What does a binder do with an arginine that lies exposed on a helix, with a second arginine right beside it? That pair is the most distinctive feature of this site, on an HTH marR-type domain-containing protein from Paenibacillus. The marR-type fold is best known from bacterial transcription regulators.

The target's sequence: MEETKEDTSELMKELDDRFRQVRRLINLEWNRDNIHGLGITHGRILMMLAEEGPQKASAMAEAMKITSGAVTGLADRLVELGFISRERGEADRRVVLLEITEEGRKLISNLEEIKHSIMKRLFSGMSEQEMRNMLRYCNIMIDNFEREA

The binder is a small helical protein of 93 residues, and this is where it starts: SVVDRFAGSKNFVGDLFAYFIEEKNYIYYLIGKSRSVSEALEDRFDDVADRLQDAFDRIFRNGNKASPADLAELEALFAELEEIKAELERLLR

Predicted starting complex, target first:
Amino acid sequence: MEETKEDTSELMKELDDRFRQVRRLINLEWNRDNIHGLGITHGRILMMLAEEGPQKASAMAEAMKITSGAVTGLADRLVELGFISRERGEADRRVVLLEITEEGRKLISNLEEIKHSIMKRLFSGMSEQEMRNMLRYCNIMIDNFEREA
Amino acid sequence: SVVDRFAGSKNFVGDLFAYFIEEKNYIYYLIGKSRSVSEALEDRFDDVADRLQDAFDRIFRNGNKASPADLAELEALFAELEEIKAELERLLR
Repeated sequence: MEETKEDTSELMKELDDRFRQVRRLINLEWNRDNIHGLGITHGRILMMLAEEGPQKASAMAEAMKITSGAVTGLADRLVELGFISRERGEADRRVVLLEITEEGRKLISNLEEIKHSIMKRLFSGMSEQEMRNMLRYCNIMIDNFEREA
Repeated sequence: SVVDRFAGSKNFVGDLFAYFIEEKNYIYYLIGKSRSVSEALEDRFDDVADRLQDAFDRIFRNGNKASPADLAELEALFAELEEIKAELERLLR
């Protein structure tokens, strides 16, 4: 009984180590050609704007589970580089929308290729059923955190 | 200090967070360029980056209000991050 609890504790430590290694490898691949200092988080902003169109920092913050201040700080760099712009809403000039530029759209195809390459490498050697099992395990872990009081 | 650089910013916490994200991405780039970064240095970076993220998440939950204790914590962690970056840059030279 105590051996089983100690074995589970060691298994959780091994899993934690592997999660850290996988995260590190994903970040290394994403940042391999880090010319502009942009990473996964900036890529999420660009892809959201490309797919969903112009939107408020607050809407993006809600989706990303950070504050609109944090989105604004991340967006400042993208504006500086010319990949997004800040536009005033036509219906309400007090509203500021983030909008992807043509230069940002050119970047998005490269970022999508990187994302795709990472996903292919990450799941290489897994069957469809194994990927479905992994999805189920991820959903269990997410649910455990979302059910906490 | 890194925190002092942003003291006059209208979006102080947000701009400081964006700086953290950019530095983290750059450090991943440096690690990827080096063929012989020690496991200890990588683990040190992971720990510092995780602690920075946790501190920002806490500040965000508190309405972007960083207490004096939060600021002291951020200053210490950014100093550690700068040391890690400097070591990685040295390894590449």

The arginines are the target's Arg23 and Arg24. In the starting model, the binder's third helix sets Glu42, Asp43 and Asp46 against Arg24, and Asp50 against Arg23. Its second helix runs past the target's Asn27, Leu28 and Asn31 and on to Leu74 and Arg77, with Tyr28 near the middle of the contact. Every gain or loss discussed here is a computational model's forecast; nobody has observed it at the bench. The template is the best design so far, and each mutant is compared with it.

Does Tyr26Asn render the binder less effective at binding the target? No, more effective, the model predicts, and the mutant becomes the template. Position 26 is on helix 2, at the edge of the contact. Tyr26 only grazes the target's Asn34, and Asn26 only grazes Gly37. The clearer changes are next door: the binder's Asn25 now rests against Gly37 and Leu38, and its Tyr29 reaches Asn31. Perhaps a smaller side chain at the edge lets these neighbors settle closer.

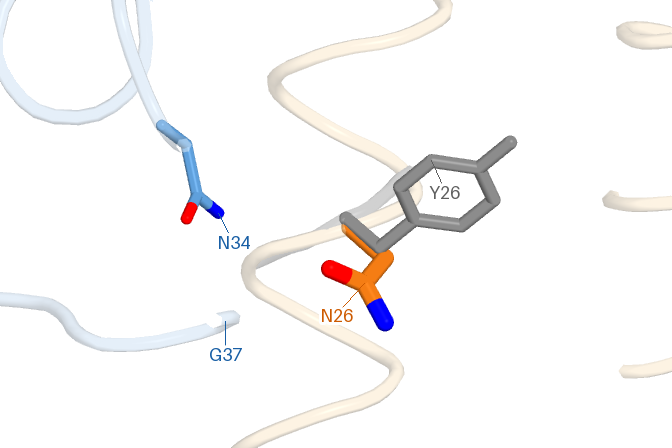
Tyr26Asn, with the old side chain in gray, the new one in orange, and the target's Asn34 and Gly37 in blue. Here and below, any dashes link polar atoms that lie close in one sampled model; the text follows the consensus of the predictions, so the two can differ.

Tell me plainly whether Asn26Leu + Asp43Arg helps or harms the binder's binding. It harms it, according to the prediction, so the template stays. Leu26 finds no lasting partner on the target. Asp43, on helix 3, gives up its salt bridge with the target's Arg24, and Arg43 pairs with the target's Asp17 instead. A positive charge brought close to Arg24 is a likely cost, but with two mutations made together the blame can't be divided.

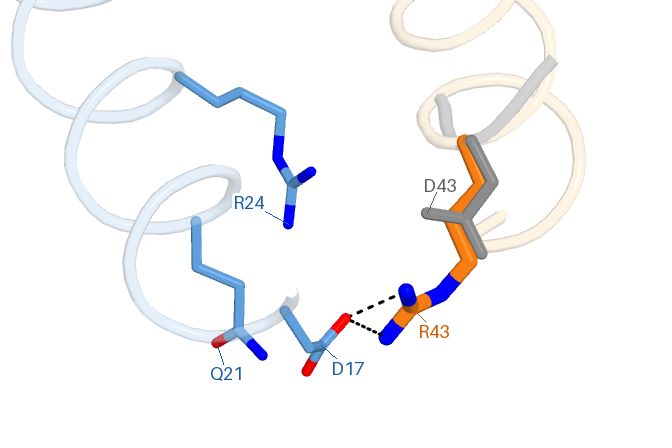
Asp43Arg, from the mutant that also carries Asn26Leu, with the target's Asp17, Gln21 and Arg24.

Sort Glu22Trp + Ile31Val into one of three bins: stronger binder, weaker binder, or no change. Weaker binder, by a large predicted margin, and the template is kept. On helix 2, Glu22 lies against the target's Gly37 and forms a salt bridge with Arg77. Trp22 covers more surface, touching His36, Gly37 and Arg77, but it has no charge to offer that arginine. Val31 still meets Leu28, as Ile31 did. The lost charge may matter more than the added surface, though the pair leaves this unsettled.

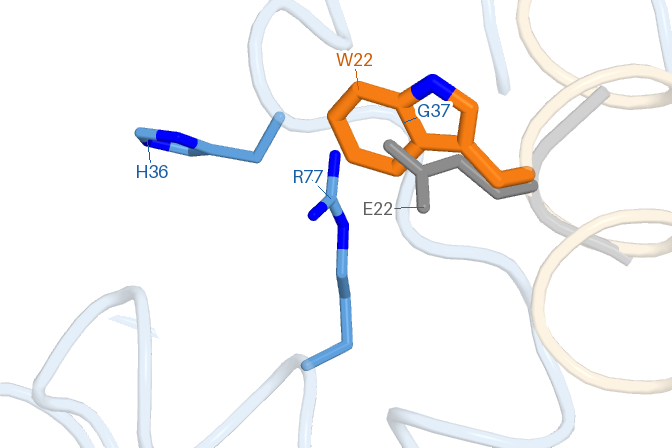
Glu22Trp, from the mutant that also carries Ile31Val, with the target's His36, Gly37 and Arg77.

Could you give me your best estimate of whether Glu22Gln strengthens, weakens or preserves binding to the target? It weakens it, by this estimate, and the template doesn't change. This mutation stands alone and is nearly a pure test of charge, since glutamine is about the size of glutamate. Gln22 still lies against the target's Arg77, but the salt bridge is gone, and so is the contact with Gly37. The likely reading is that Arg77 prefers a negative partner.

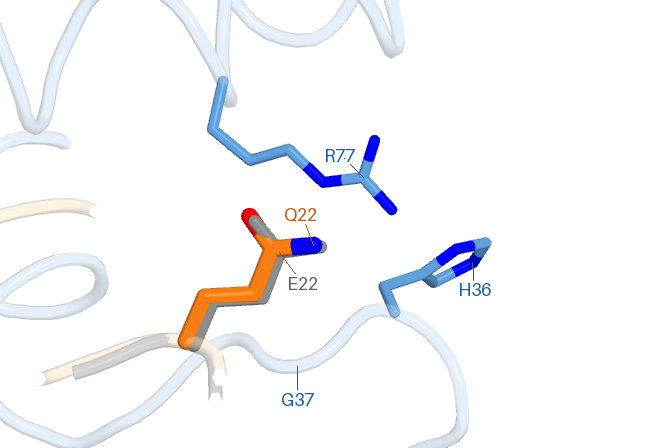
Glu22Gln, with the target's His36, Gly37 and Arg77.

After Tyr28Phe + Gly32Phe, how well does this binder bind? Probably far less well than before, so the template holds. Tyr28 sits mid-helix against the target's Arg24, Asn27, Leu28 and Asn31, while Gly32 just brushes Leu28. In the mutant, neither new side chain can be placed reliably. One mutation removes only a hydroxyl; the other puts a bulky ring where there was no side chain at all. Crowding at position 32 is a fair suspicion, but the pair can't confirm it.

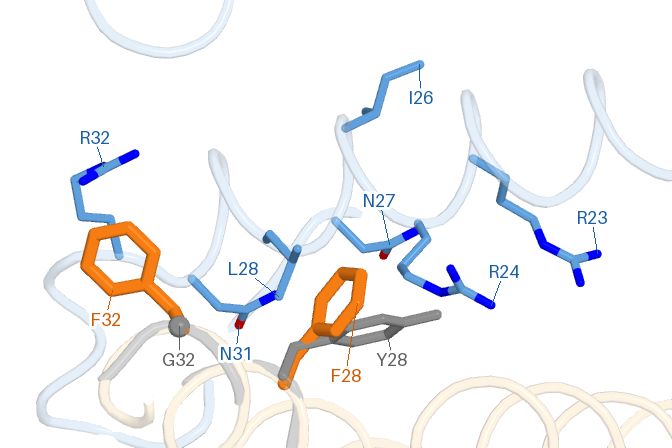
Tyr28Phe + Gly32Phe, laid onto the earlier design's pose, with the target's Arg23, Arg24, Ile26, Asn27, Leu28, Asn31 and Arg32.

How should the Asn25Trp variant be ranked against the template in binding the target? Far below it, the model expects, and the template remains. On helix 2, the side chain of Asn25 hydrogen-bonds to the backbone of the target's Gly37 and also rests against Asn31 and Leu38. Trp25 has no dependable placement. Tryptophan is much larger, and probably too big for a spot where a compact polar side chain fits closely.

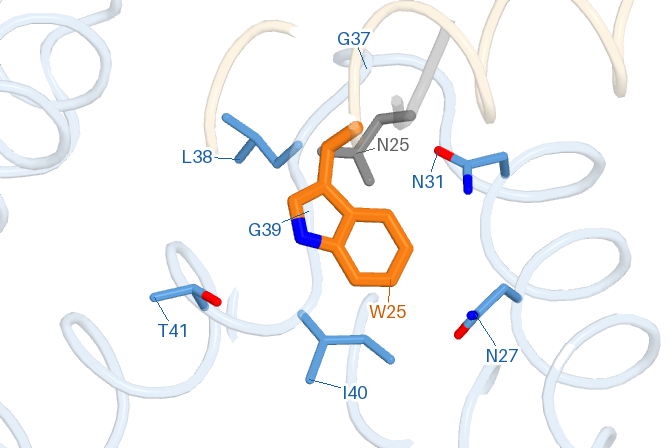
Asn25Trp, with the target's Asn27, Asn31, Gly37, Leu38, Gly39, Ile40 and Thr41.

Does Phe17Val + Asn26His render the binder less effective at binding the target? Yes, far less effective in the prediction, and the template stands. Phe17, near the start of helix 2, covers the target's Ala70 and Leu74; Val17 keeps only Ala70. His26 finds no steady contact. Around them, Ala18 loses Leu74, Glu22 loses its salt bridge with Arg77, and Asn25 loses Leu38. Valine's smaller size may leave a gap, but the effect of His26 isn't separated from it.

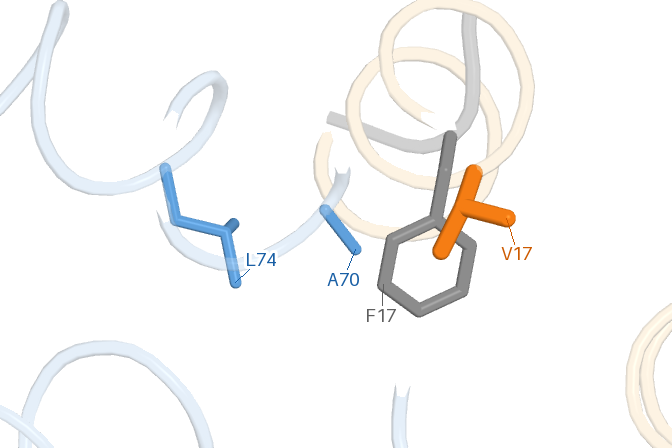
Phe17Val, from the mutant that also carries Asn26His, with the target's Ala70 and Leu74.

Tell me plainly whether Gly14Ala + Asn64His helps or harms the binder's binding. It does great harm, by prediction, so the template is unchanged. Gly14 opens helix 2 close to the target's Gly69, Ala70 and Gly73, and Ala14 presses on Gly69. In a loop, Asn64 gives up its hydrogen bond to Thr67, and His64 only skims Gly69. The binder's Asn11 also loses its hold on Gly69, including a hydrogen bond to the backbone. Even one added methyl may be too much in so tight a spot, but the loss at Asn64 is an equally open explanation.

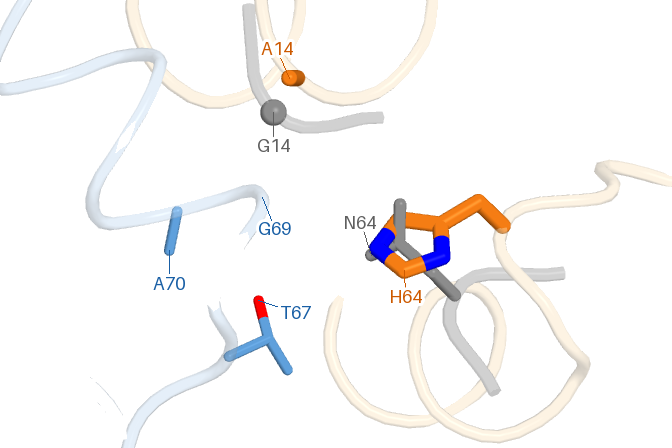
Gly14Ala + Asn64His, with the target's Thr67, Gly69 and Ala70.

Sort Ile21Ala into one of the three bins: stronger, weaker, or no change. No change, as far as the model can tell, and the template is retained. Ile21, on helix 2, lies against the target's Leu74. Ala21 is much smaller and makes only faint contact with Leu74 and His42, and Asn25 loses Leu38 as well. Those losses would suggest a weaker binder, so the contacts don't explain the level result.

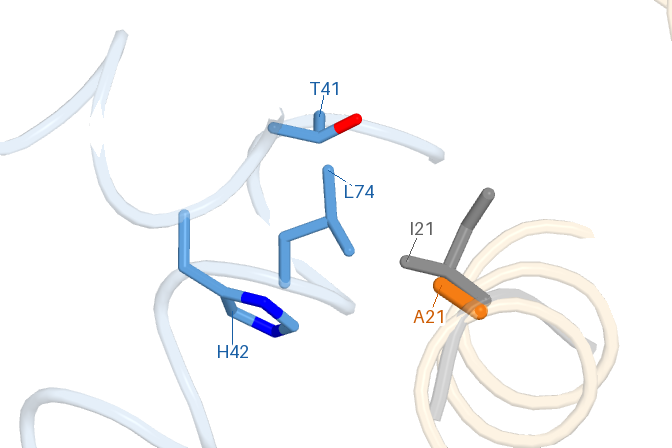
Ile21Ala, with the target's Thr41, His42 and Leu74.

Could you estimate whether Ala18Gly strengthens, weakens or preserves binding to the target? It weakens it greatly, by this estimate, and the template carries on. Ala18 sits on helix 2 against the target's Gly73 and Leu74. Gly18 has no side chain to put there, and the model can't place the position with any assurance. The missing methyl presumably costs some nonpolar contact, but that alone hardly accounts for so large a drop.

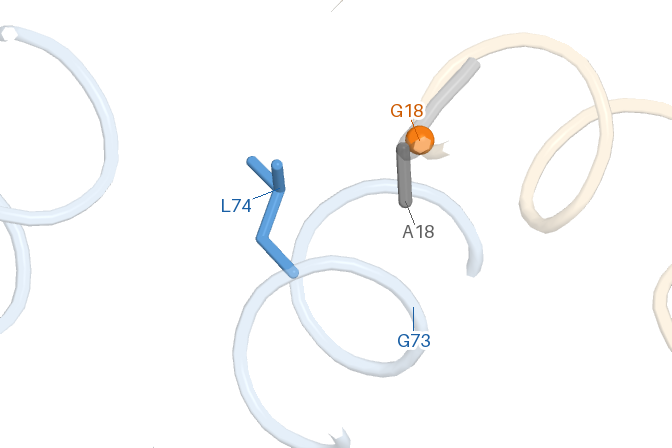
Ala18Gly, with the target's Gly73 and Leu74.

After Tyr28Ser + Asp46Asn, how well does this binder bind? Probably much less well than before, so the template keeps its place. The mutant gives up the broad aromatic surface at 28 and, on helix 3, the negative charge that Asp46 holds toward the target's Arg24. Neither replacement has a trustworthy position. Both losses look costly on paper, and this mutant alone can't say which counts for more.

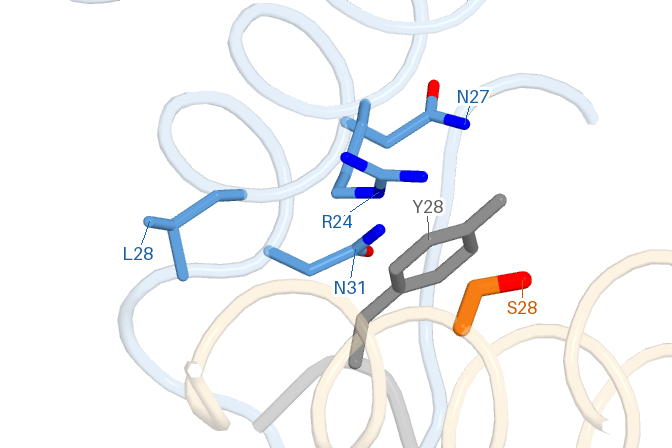
Tyr28Ser, from the mutant that also carries Asp46Asn, with the target's Arg24, Asn27, Leu28 and Asn31.

How should the Tyr28Asn variant be ranked against the template? Far below it, in the model's view, and the template is not replaced. Here position 28 changes alone. Asn28 is polar but small and not aromatic, and its placement is unreliable. Losing the ring that spans the target's Arg24, Asn27, Leu28 and Asn31 is probably enough to do the damage.

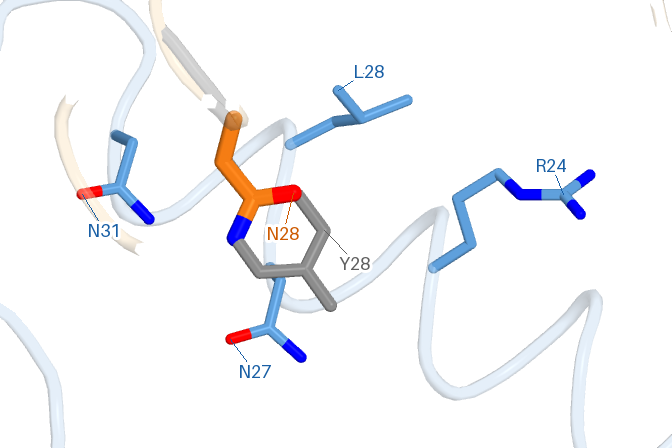
Tyr28Asn, laid onto the earlier design's pose, with the target's Arg24, Asn27, Leu28 and Asn31.

Does Tyr29Pro render the binder less effective at binding the target? Yes, far less effective, the computation says, and the template survives. Tyr29 is on helix 2 beside the target's Asn31 and Arg32. Pro29 still touches Asn31 but loses Arg32. Proline usually disrupts the middle of a helix, so the harm may come from the backbone more than from the lost ring.

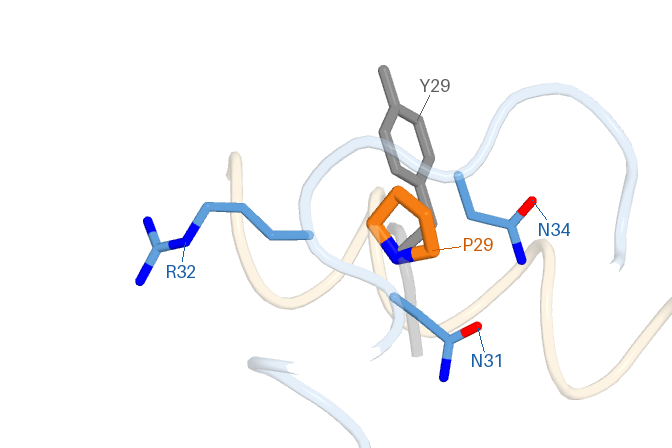
Tyr29Pro, with the target's Asn31, Arg32 and Asn34.

Tell me plainly whether Phe17Tyr + Asp46Glu helps or harms the binder's binding. It helps, the model predicts, and this mutant becomes the template. Tyr17 still covers the target's Ala70 but lets go of Leu74. Glu46 does more than Asp46 did: it forms salt bridges with both Arg23 and Arg24 and lies along Arg24. A longer acidic side chain plausibly serves two arginines better, though neither mutation is tested by itself.

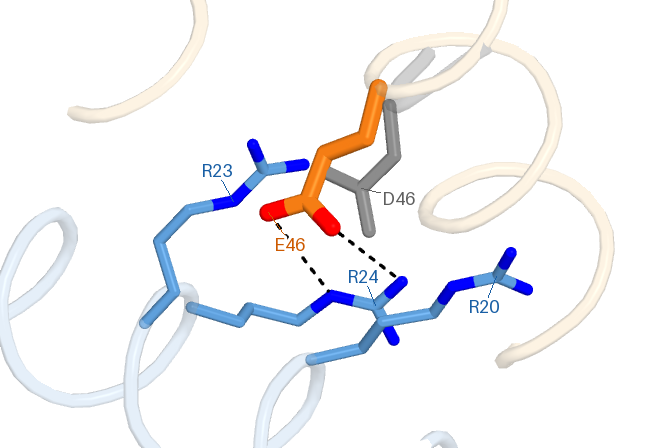
Asp46Glu, from the mutant that also carries Phe17Tyr, with the target's Arg20, Arg23 and Arg24.

Stronger binder, weaker binder, or no change: where does Tyr29Ala go? No change, by prediction, and the template stays put. In the current template, Tyr29 leans on the target's Arg32; Ala29 touches Asn31 instead. A large ring gives way to a single methyl at little predicted cost, so the ring itself seems dispensable here.

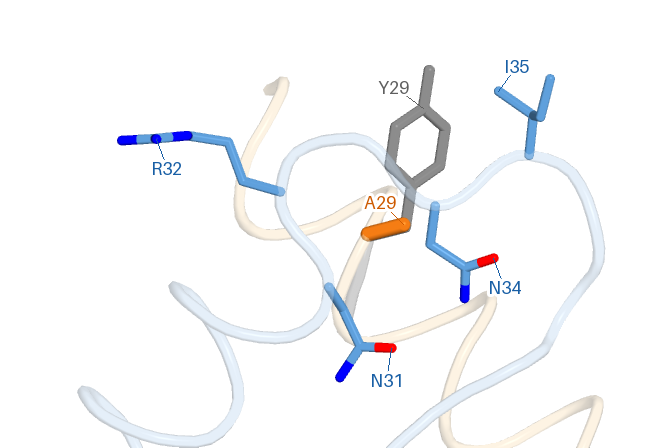
Tyr29Ala, with the target's Asn31, Arg32, Asn34 and Ile35.

What is your best estimate for Glu42Asp: does it strengthen, weaken or preserve binding to the target? It weakens it severely, by this estimate, and the template is kept. On helix 3, Asp42 keeps the charge and the salt bridge with the target's Arg24, but no longer lies along that side chain. Elsewhere, Glu46 loses its salt bridge with Arg24, Phe60 loses Ile66, and Asn64 loses its hydrogen bond to Thr67. The shorter side chain may simply not reach far enough.

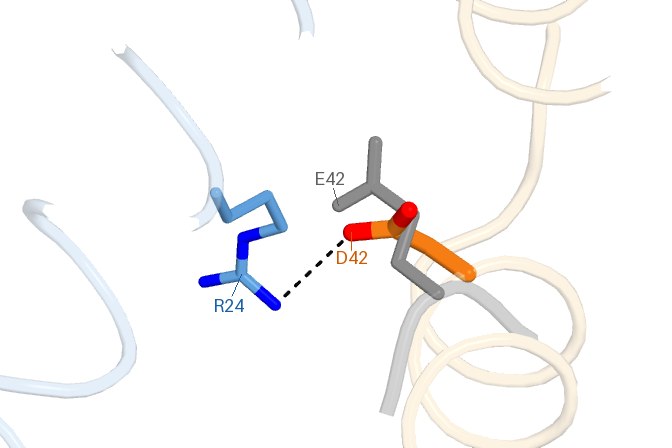
Glu42Asp, with the target's Arg24.

After Ile21Arg + Tyr29Gln, how well does this binder bind? Probably far less well than before, so the template doesn't move. Neither new side chain can be positioned with confidence. Alanine is tolerated at each of these positions, so losing Ile21 or Tyr29 is an unlikely cause by itself. A charged arginine near the target's nonpolar Leu74 is one suspect, but the two mutations aren't separated.

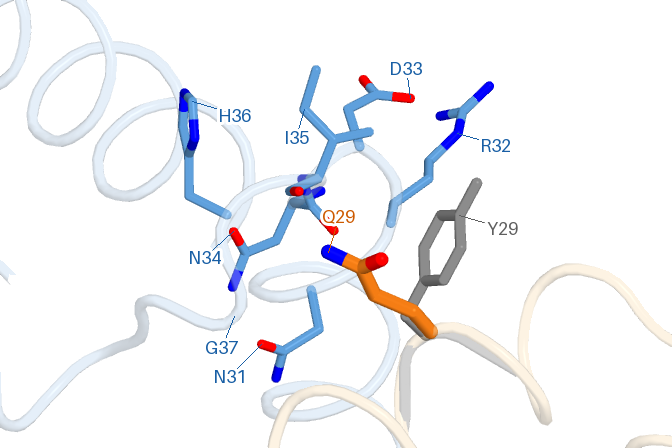
Tyr29Gln, from the mutant that also carries Ile21Arg, laid onto the earlier design's pose, with the target's Asn31, Arg32, Asp33, Asn34, Ile35, His36 and Gly37.

How should the Tyr28Met variant be ranked against the template in binding the target? Far below it, the model predicts, and the template stands. Met28 is long and nonpolar, yet it scarcely meets the target's Asn31. Asn26 gains a hydrogen bond to the backbone of Gly37, but Glu39 comes near the target's Asp16 and Asp17, like charge facing like. Tyr29, Ile31 and Glu42 lose their contacts with Arg32, Leu28 and Arg24. Nonpolar bulk evidently doesn't replace the aromatic ring.

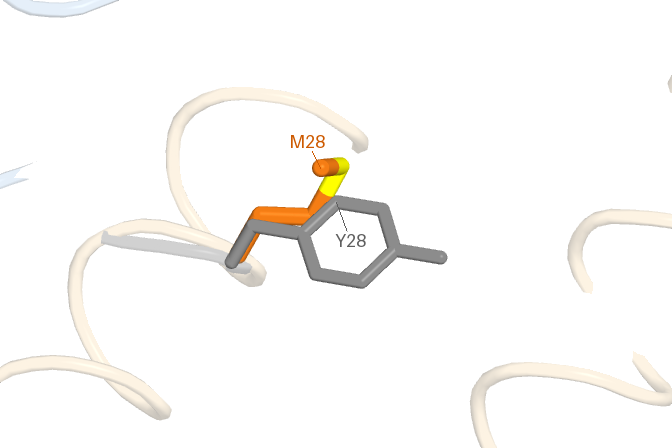
Tyr28Met, with the old binder laid onto the new pose; no target residue is close enough to be drawn.

So which design is best overall? It is the template that carries Tyr26Asn, Phe17Tyr and Asp46Glu, predicted to bind far better than the start: SVVDRFAGSKNFVGDLYAYFIEEKNNIYYLIGKSRSVSEALEDRFEDVADRLQDAFDRIFRNGNKASPADLAELEALFAELEEIKAELERLLR

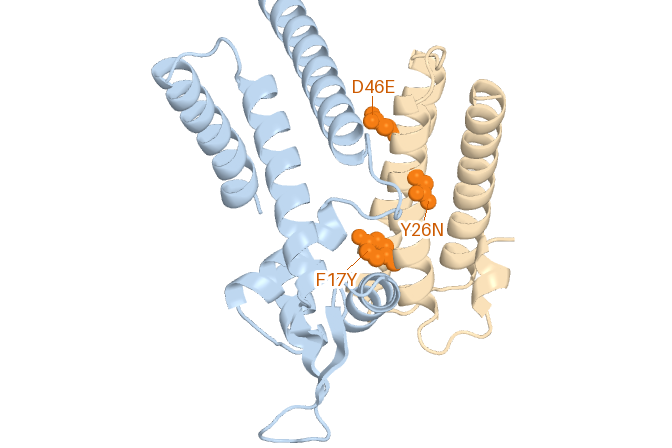
The whole final complex, target in pale blue and binder in pale orange, with the side chains that differ from the start, at positions 17, 26 and 46, as orange spheres.

What, then, does this target want from a binder? The predictions favor acids facing its arginines. Position 42 wants glutamate, since even aspartate is predicted to cost a great deal. Glutamate at 46 looks promising, though it arrived together with Tyr17. Position 22 favors a negative charge toward Arg77, and an acid at 43 seems wise, with less certainty. Asp50, which pairs with Arg23, is never varied.

At the center, keep Tyr28: serine, asparagine, methionine and phenylalanine all fare far worse, though serine and phenylalanine came with a second mutation. Keep compact Asn25 beside Gly37, and keep Ala18, where glycine fails in the model. At 17, an aromatic side chain over Ala70 is the safer choice, and small Asn26 suits its edge position better than tyrosine. Gly14, Gly32 and Asn64 are best left alone, although each was changed only alongside another residue.

Where is there freedom? Positions 21 and 29 both accept alanine at little predicted cost. What should be avoided is proline at 29, tryptophan at 25, and, more tentatively, positive charge at 43 or 21.